User: An aspartate on a helix of the target, the DUF1653 domain-containing protein from Negativicutes, sits against two loops of a nanobody.

The target is MKPLLHFIESRGFFCIYLLCYNGKKEERAMERALPKAGETWLHFKNKRYEIIACPVIHSETREQYCVYKALYGDGGIYCRPLDMFMSEVDHVKYPDVRQKYRFEKIGK

The starting nanobody is QVQLVESGGGLVQAGGSLRLSCTASGYTGILSRTAWYRQAPGKERELVAAILSSGATTYADSVKGRFTISRDNTKNTVSLQMDSLKPEDTAVYYCNAREIDEKKGRLREFWGQGTQVTVSS

Structure prediction before any mutation:
């Protein structure tokens, strides 16, 4: 008999679904703070970035972006759609990466 | 409260087609990434397809070329066209959406209740 629908989305609410408990599993809205200017964030390839501005809104399309500066090399400034910036690591492609998200805030 | 309501599931023979639809309501921020996931009995939920607000899409390798995700921002609807269905596609399909609320400085994720897709031989 299979347990009801089970979601493991939240840090700290970890349990082996089929072994530890059943029926006590809430669908939880995952929540993450948006990047803020001045914060340092770590890319899963161990590159560090400073947030310059977020969200930055494209004046024509209204799409939201994160603007950030590399804290390595020549210090380039980049932008990326905010939902892509906030996305998860593909652990099938990168099975040895421990970081859950492609970018994670350091400190603060 | 964000609500995601799926529709379009059902029983279909192998080789057939279905179109899933998901309509979002009750959000206060902006819906960003939307996606379809599926879960077969005894298996972990897996990503099937995702579409960003920019229109960029991603697909699981197992469905690439057969499934197409699309989004209608005027109706707040995300759809999954499923063609050339196989018995292996049998699962509960879940709509997933992320809300960016810039005033509250947060991103939240929401799930629908799921719709059953059954592909028979």
């Amino acid at each position: 008999m299979k347990p009801l629908l089970h979601f493991i989305e939240s840090r700290g609410f970890f349990c082996i679904y089929l072994l530890c408990y059943n029926g006590k599993k809430e669908e939880r809205a995952m929540e993450r703070a948006l990047p803020k200017a001045g914060e340092t964030w770590l890319h899963f390839k161990n590159k560090r970035y400073e947030i310059i501005a977020c969200p930055v809104i494209h004046s024509e399309t209204r799409e939201q972006y994160c603007v950030y500066k590399a804290l390595y090399g020549d210090g380039g400034i980049y932008c990326r759609p905010l939902d892509m910036f906030m996305s998860e690591v593909d652990h099938v492609k990168y099975p040895d990466v421990r970081q859950k998200y492609r970018f994670e805030k350091i400190g603060k | 409260q964000v609500q995601l309501v799926e529709s379009g599931g059902g029983l279909v023979q192998a080789g057939g087609s279905l179109r899933l639809s998901c309509t979002a309501s009750g959000y206060t921020g902006i819906l960003s990434r939307t996606a379809w996931y599926r879960q077969a009995p005894g298996k972990e939920r897996e990503l099937v397809a995702a579409i960003l607000s920019s229109g960029a899409t991603t697909y699981a390798d197992s469905v690439k070329g057969r499934f197409t995700i699309s989004r209608d921002n005027t109706k707040n609807t995300v759809s999954l066209q499923m063609d050339s269905l196989k018995p292996e596609d049998t699962a509960v399909y879940y709509c997933n959406a992320r809300e960016i609320d810039e005033k509250k400085g947060r991103l939240r994720e929401f799930w629908g209740q799921g719709t059953q897709v059954t592909v028979s031989s």

How do they meet?

Expert: All structures and outcomes here are computed predictions, and real binding may differ. Numbering runs sequentially along each chain. The aspartate is target D83, touched by binder S32 in CDR1 and L52 and S53 in CDR2. CDR3 pairs backbone to backbone with target M30, R32 and L34. Each variant is compared with the working design, the best so far.

User: What do R98P, I100L and E109H do together?

Expert: They rank far lower, with no reliable pose. In the starting design, binder R98 forms a salt bridge with target E88, I100 rests on target L34 and L82, and E109 pairs with the target M30 backbone. Proline could distort CDR3, but no edit is isolated.

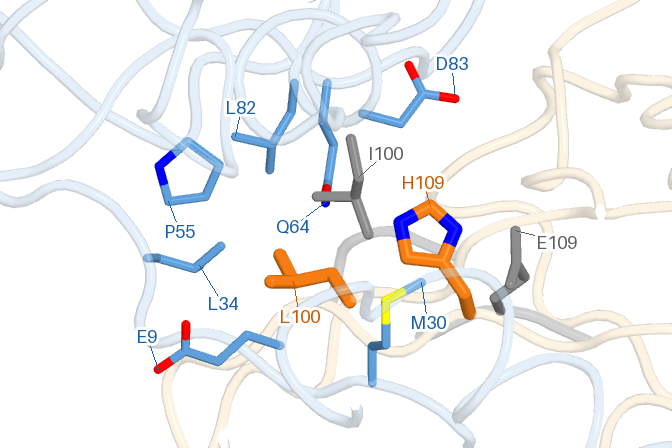
E109H and I100L near target M30, L34 and L82, with old side chains gray, new ones orange and target residues blue. Dashes in these pictures mark polar contacts in a single prediction; the discussion ignores those that don't recur across predictions.

User: And D101V with E109D?

Expert: The predicted loss is large. Binder D101 only grazes target L34, while E109D shortens a side chain lying on target M30 and keeps its negative charge. The pose becomes too uncertain to apportion blame.

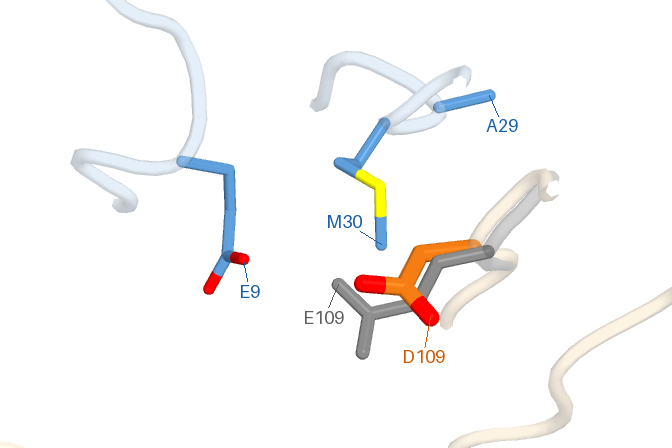
E109D near target A29 and M30, laid onto the earlier design's pose.

User: What about E109R alone?

Expert: It also ranks far lower. Binder E109 lies near the like-charged target E88, so reversing its charge looks attractive, yet no dependable pose emerges. Arginine may be too bulky beside the backbone pairing.

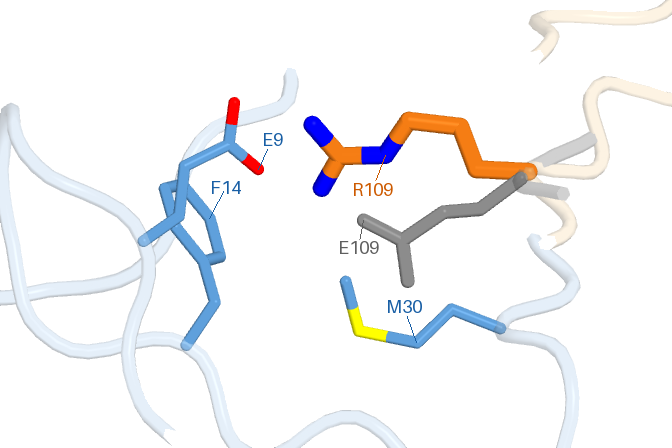
E109R with target E9, F14 and M30.

User: How do E99F and E109S fare?

Expert: They are predicted to be deleterious. Binder E99 has no stable target contact, and serine shortens the side chain against target M30. With the pose unresolved, either edit could be responsible.

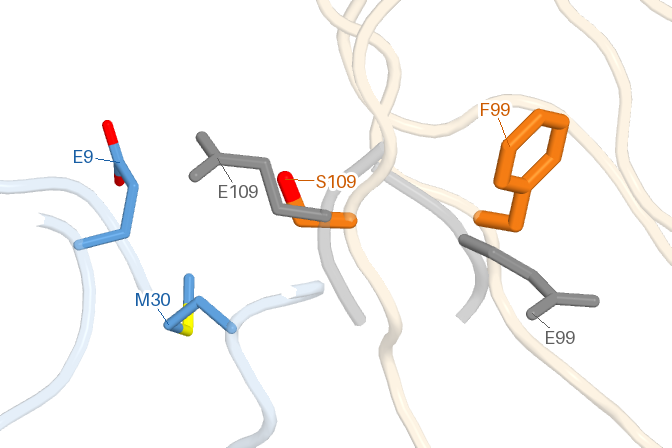
E109S and E99F with target E9 and M30, laid onto the earlier design's pose.

User: And R108E?

Expert: It ranks lower, with no trustworthy pose. Binder R108 lies against target E31, so a glutamate there probably brings charge repulsion.

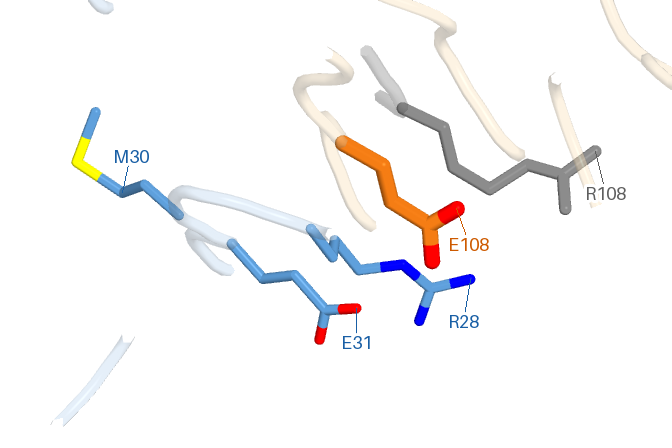
R108E near target R28, M30 and E31.

User: What happens with R98Y?

Expert: It brings a large predicted gain and becomes the working design. The salt bridge to target E88 gives way to a tyrosine that packs against target D83, M86 and S87 and hydrogen-bonds to the M86 backbone. Binder R33 now leans on target D83 and framework Y37 hydrogen-bonds to target E88, though binder E109 stops packing against target M30. The broad ring seems to fill this patch better than a flexible charged chain.

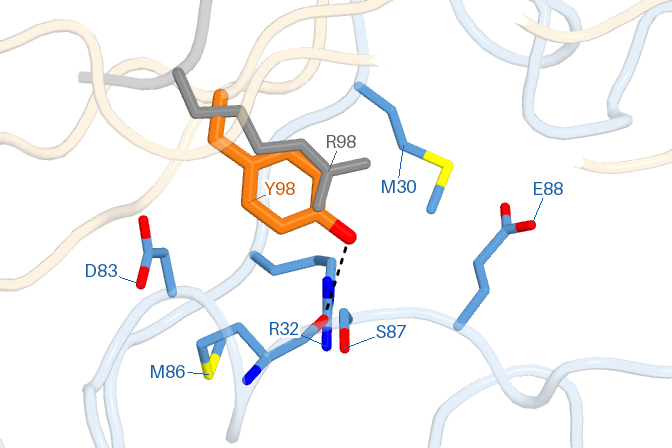
R98Y among target D83, M86, S87 and E88.

User: What does S53T do?

Expert: It ranks lower. Threonine keeps the backbone and side-chain hydrogen bonds that serine makes with target D83, so the contacts do not explain the drop.

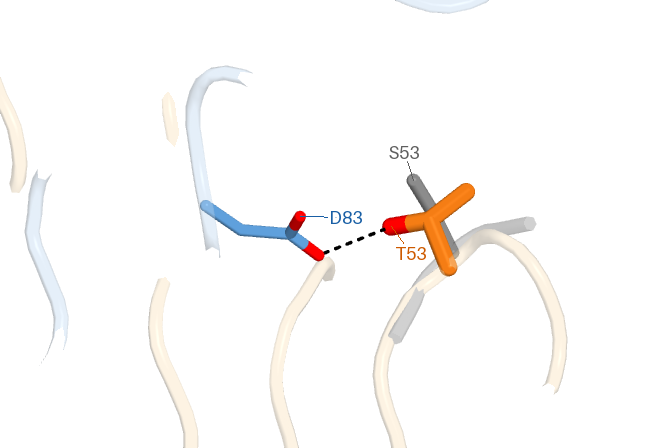
S53T beside target D83.

User: And R33N?

Expert: It is predicted to be strongly deleterious, leaving the pose uncertain. Binder R33 makes a backbone hydrogen bond to target D83 and lies against D83 and S87. Asparagine may lack the reach, or the positive charge, that suits this spot.

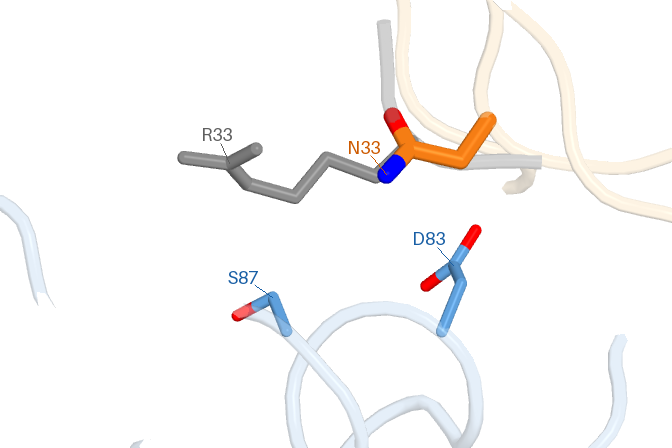
R33N near target D83 and S87.

User: How about R33Q with S54D?

Expert: The pair ranks far lower, again without a reliable pose. Glutamine is longer than asparagine but still uncharged, and S54D adds an acid where the binder brushes target E63. Both changes could be unwelcome on an acidic surface.

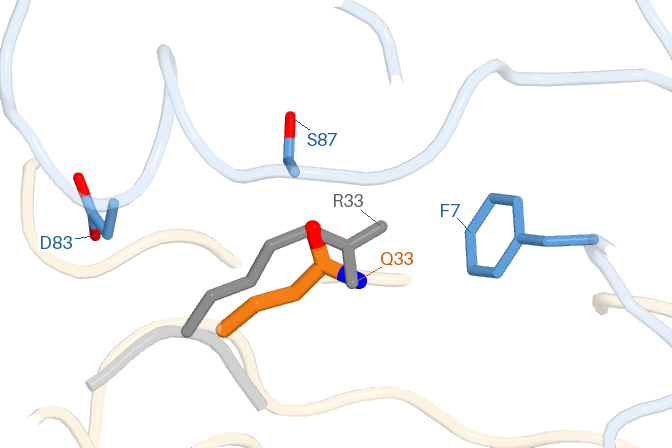
R33Q with target F7, D83 and S87.

User: What about L52E?

Expert: The result is a large predicted loss, with no settled pose. Binder L52 covers target D83 and M84. Glutamate likely repels the aspartate and makes a poor partner for the methionine.

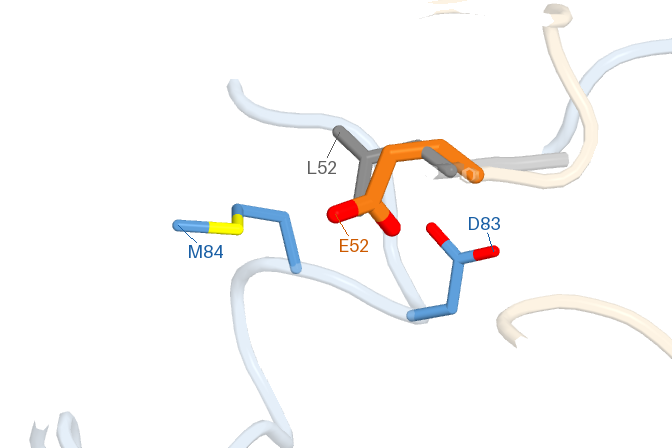
L52E near target D83 and M84.

User: What comes of R106I with E109S?

Expert: This variant ranks higher, and both edits join the working design. Binder I106 rests on target E31 as the arginine did. Serine keeps the backbone bond to target M30 and removes the charge clash with target E88, giving up a hydrogen bond to target Y101. Binder R108 gains a salt bridge with target E31, while Y98 loses its bond to target M86. Charge relief may help, but E109S also appeared in a lower-ranked variant, and neither edit is tested alone.

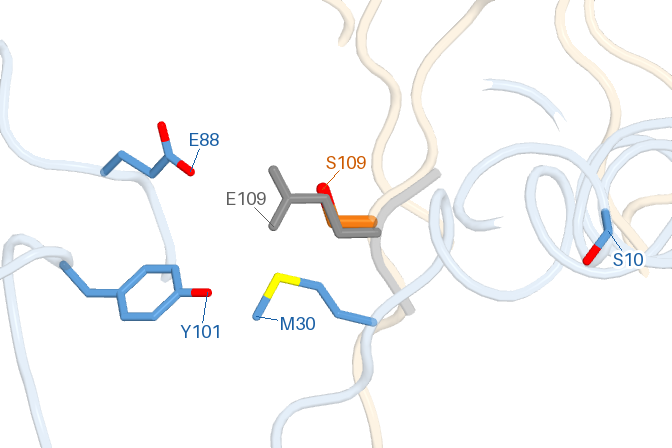
E109S near target M30, E88 and Y101.

User: And Y98L?

Expert: It ranks far lower. Tyrosine lies against target D83 and S87, whereas leucine only skims D83. Hydrophobicity alone seems insufficient without the ring's size and shape.

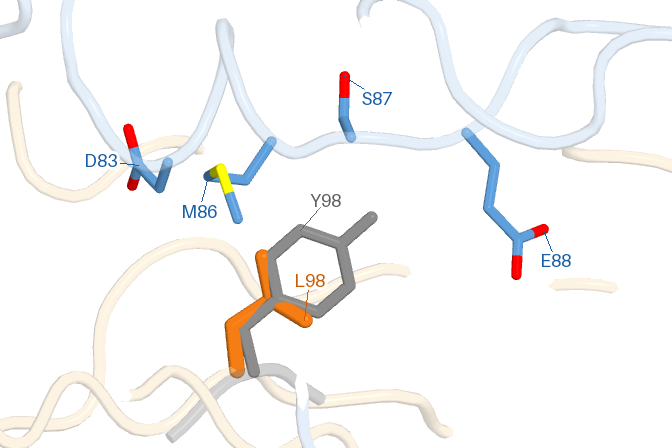
Y98L near target D83, M86, S87 and E88.

User: How do S54N, Y98N and E102I fare?

Expert: Together they give a predicted loss. Binder N54 settles against target E63, and I102 trades a hydrogen bond to target Q64 for packing on target P55. N98 makes no lasting contact, the pose moves, and binder S53 loses a hydrogen bond to target D83. Given Y98L, the missing ring is a plausible cause.

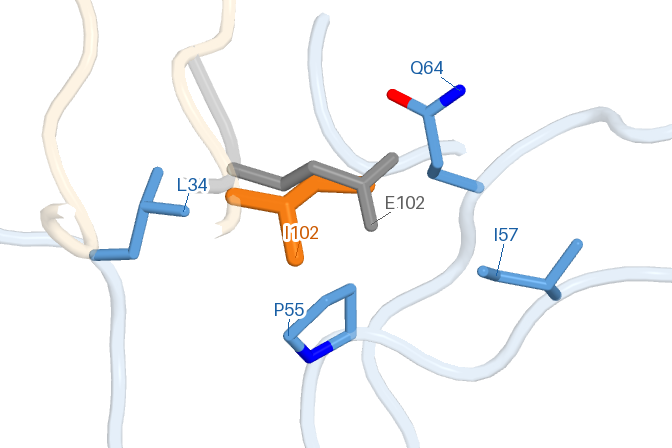
E102I near target L34, P55, I57 and Q64.

User: What does L107S do?

Expert: It is predicted to be deleterious. Serine keeps the backbone pairing with target R32 and still touches target M86. Binder Y98 gains a bond to the target E88 backbone and E102 meets target P55, but Y37 lets go of target E88 and Y98 leaves target D83. A smaller side chain may support the neighboring contacts less well.

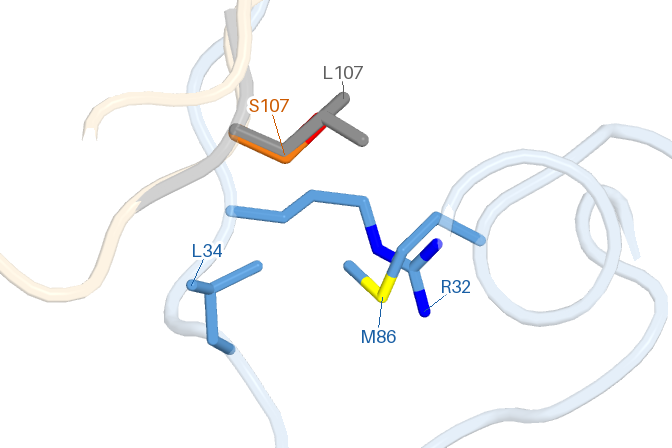
L107S with target R32, L34 and M86.

User: And S54F, D101F and L107F together?

Expert: They rank far lower. Binder F54 lies on target E63, F101 hardly reaches target L34, and F107 keeps leucine's contacts while adding packing on target R32 and L34. These contacts do not account for the decline.

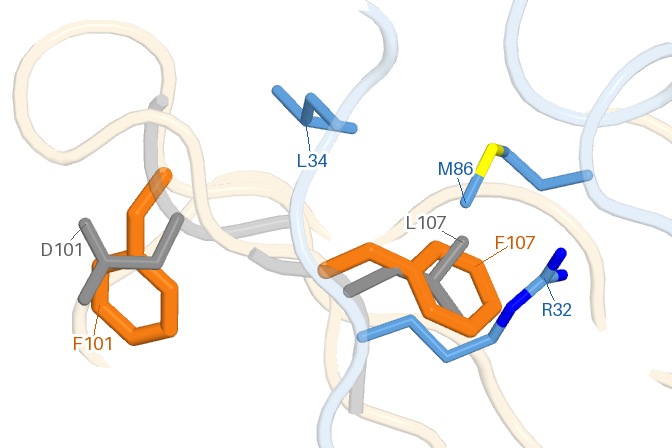
L107F and D101F near target R32, L34 and M86.

User: What about S54N with L107W?

Expert: The pair is predicted to be neutral and is not carried forward. Binder N54 meets target E63, while W107 keeps the backbone pairing and spreads over target M30, E31, R32, M86 and Y101. Binder Y98 also bonds to the target E88 backbone, and I100 reaches target L34. There seems to be room for a large ring, but more contact need not mean a better design.

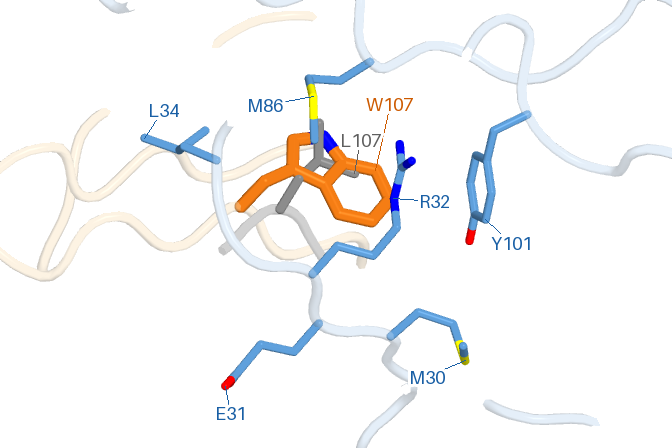
W107 from the L107W edit among target M30, E31, R32, M86 and Y101.

User: How do I100A and S109T do?

Expert: They produce a large predicted loss. Binder I100 sits against target L82, whereas alanine only brushes L82 and Q64. Threonine retains the backbone bond to target M30, and binder L107 picks up target L34. Lost hydrophobic packing is the likelier explanation, though it is not isolated.

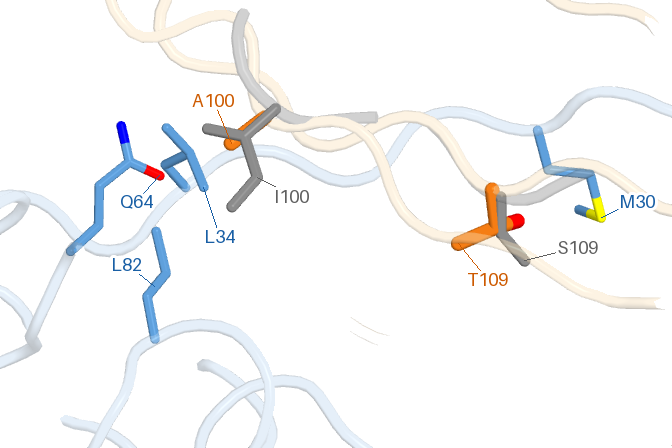
S109T and I100A near target M30, L34, Q64 and L82.

User: And L52F, E99I and E102I?

Expert: They are predicted to be beneficial, and all enter the working design. Binder F52 keeps leucine's contacts with target D83 and M84 and extends to S87, which binder R33 no longer touches. I102 swaps the hydrogen bond to target Q64 for packing on target P55, and binder I30 now meets Q64. I99, like the glutamate, has no stable contact. Broader nonpolar packing and fewer acids may both help, but the credit cannot be divided.

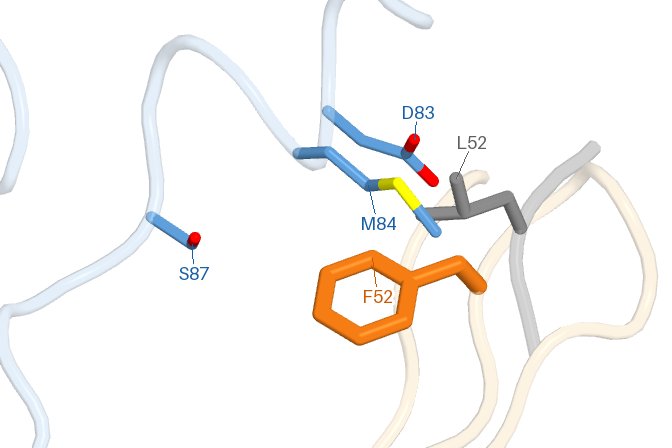
L52F against target D83, M84 and S87.

User: What happens with S32A, F52I and S53K?

Expert: The variant ranks far lower and is set aside. Binder A32 still touches target D83, and I52 keeps target D83 and M84 but exchanges S87 for P81. K53 keeps only the backbone bond to target D83. The pose shifts: binder I102 gains target Q64, while Y98 leaves target D83 and F110 leaves target A29. Losing serine's hydroxyl bond or the ring at 52 may unsettle the fit.

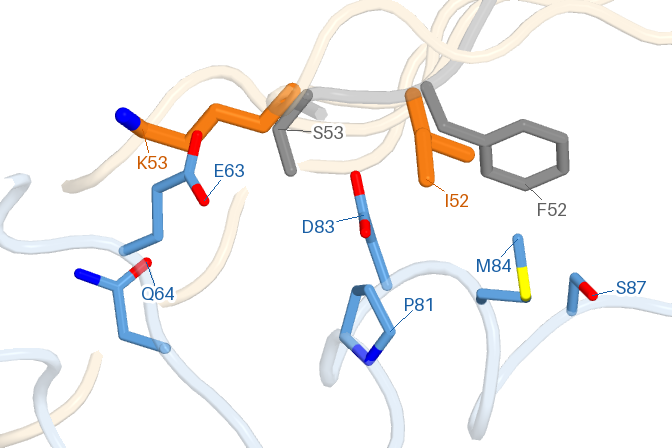
F52I and S53K near target P81, D83, M84 and S87.

User: Which design is best overall?

Expert: The one carrying L52F, R98Y, E99I, E102I, R106I and E109S ranks far higher than the start, with a confidently predicted interface.

Its sequence is QVQLVESGGGLVQAGGSLRLSCTASGYTGILSRTAWYRQAPGKERELVAAIFSSGATTYADSVKGRFTISRDNTKNTVSLQMDSLKPEDTAVYYCNAYIIDIKKGILRSFWGQGTQVTVSS

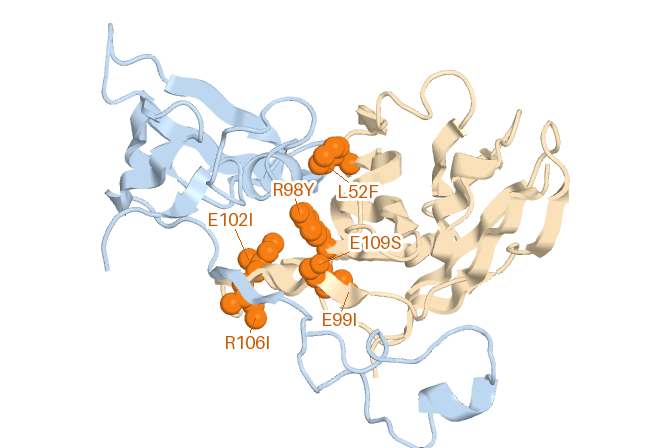
The final complex, with the target pale blue, the binder pale orange and side chains that differ from the start as orange spheres.

User: So what does this target want from a binder?

Expert: The predictions favor a close fit around target D83, M84 and S87. On the binder, that means tyrosine at 98, the clearest single gain, with arginine at 33, serine at 53 and a nonpolar side chain such as phenylalanine at 52.

They also favor CDR3 backbone pairing through binder 105, 107 and 109 with target L34, R32 and M30. Around it, the best design uses isoleucines at 100 and 102 against target L82 and P55, leucine at 107 against target M86, arginine at 108 beside target E31, and a small, uncharged serine at 109.

They disfavor acids at binder 52 and 108, arginine at 109, threonine at 53, smaller side chains at 33, 98 and 107, and probably alanine at 100. Extra bulk that merely adds contacts brings no dependable predicted gain.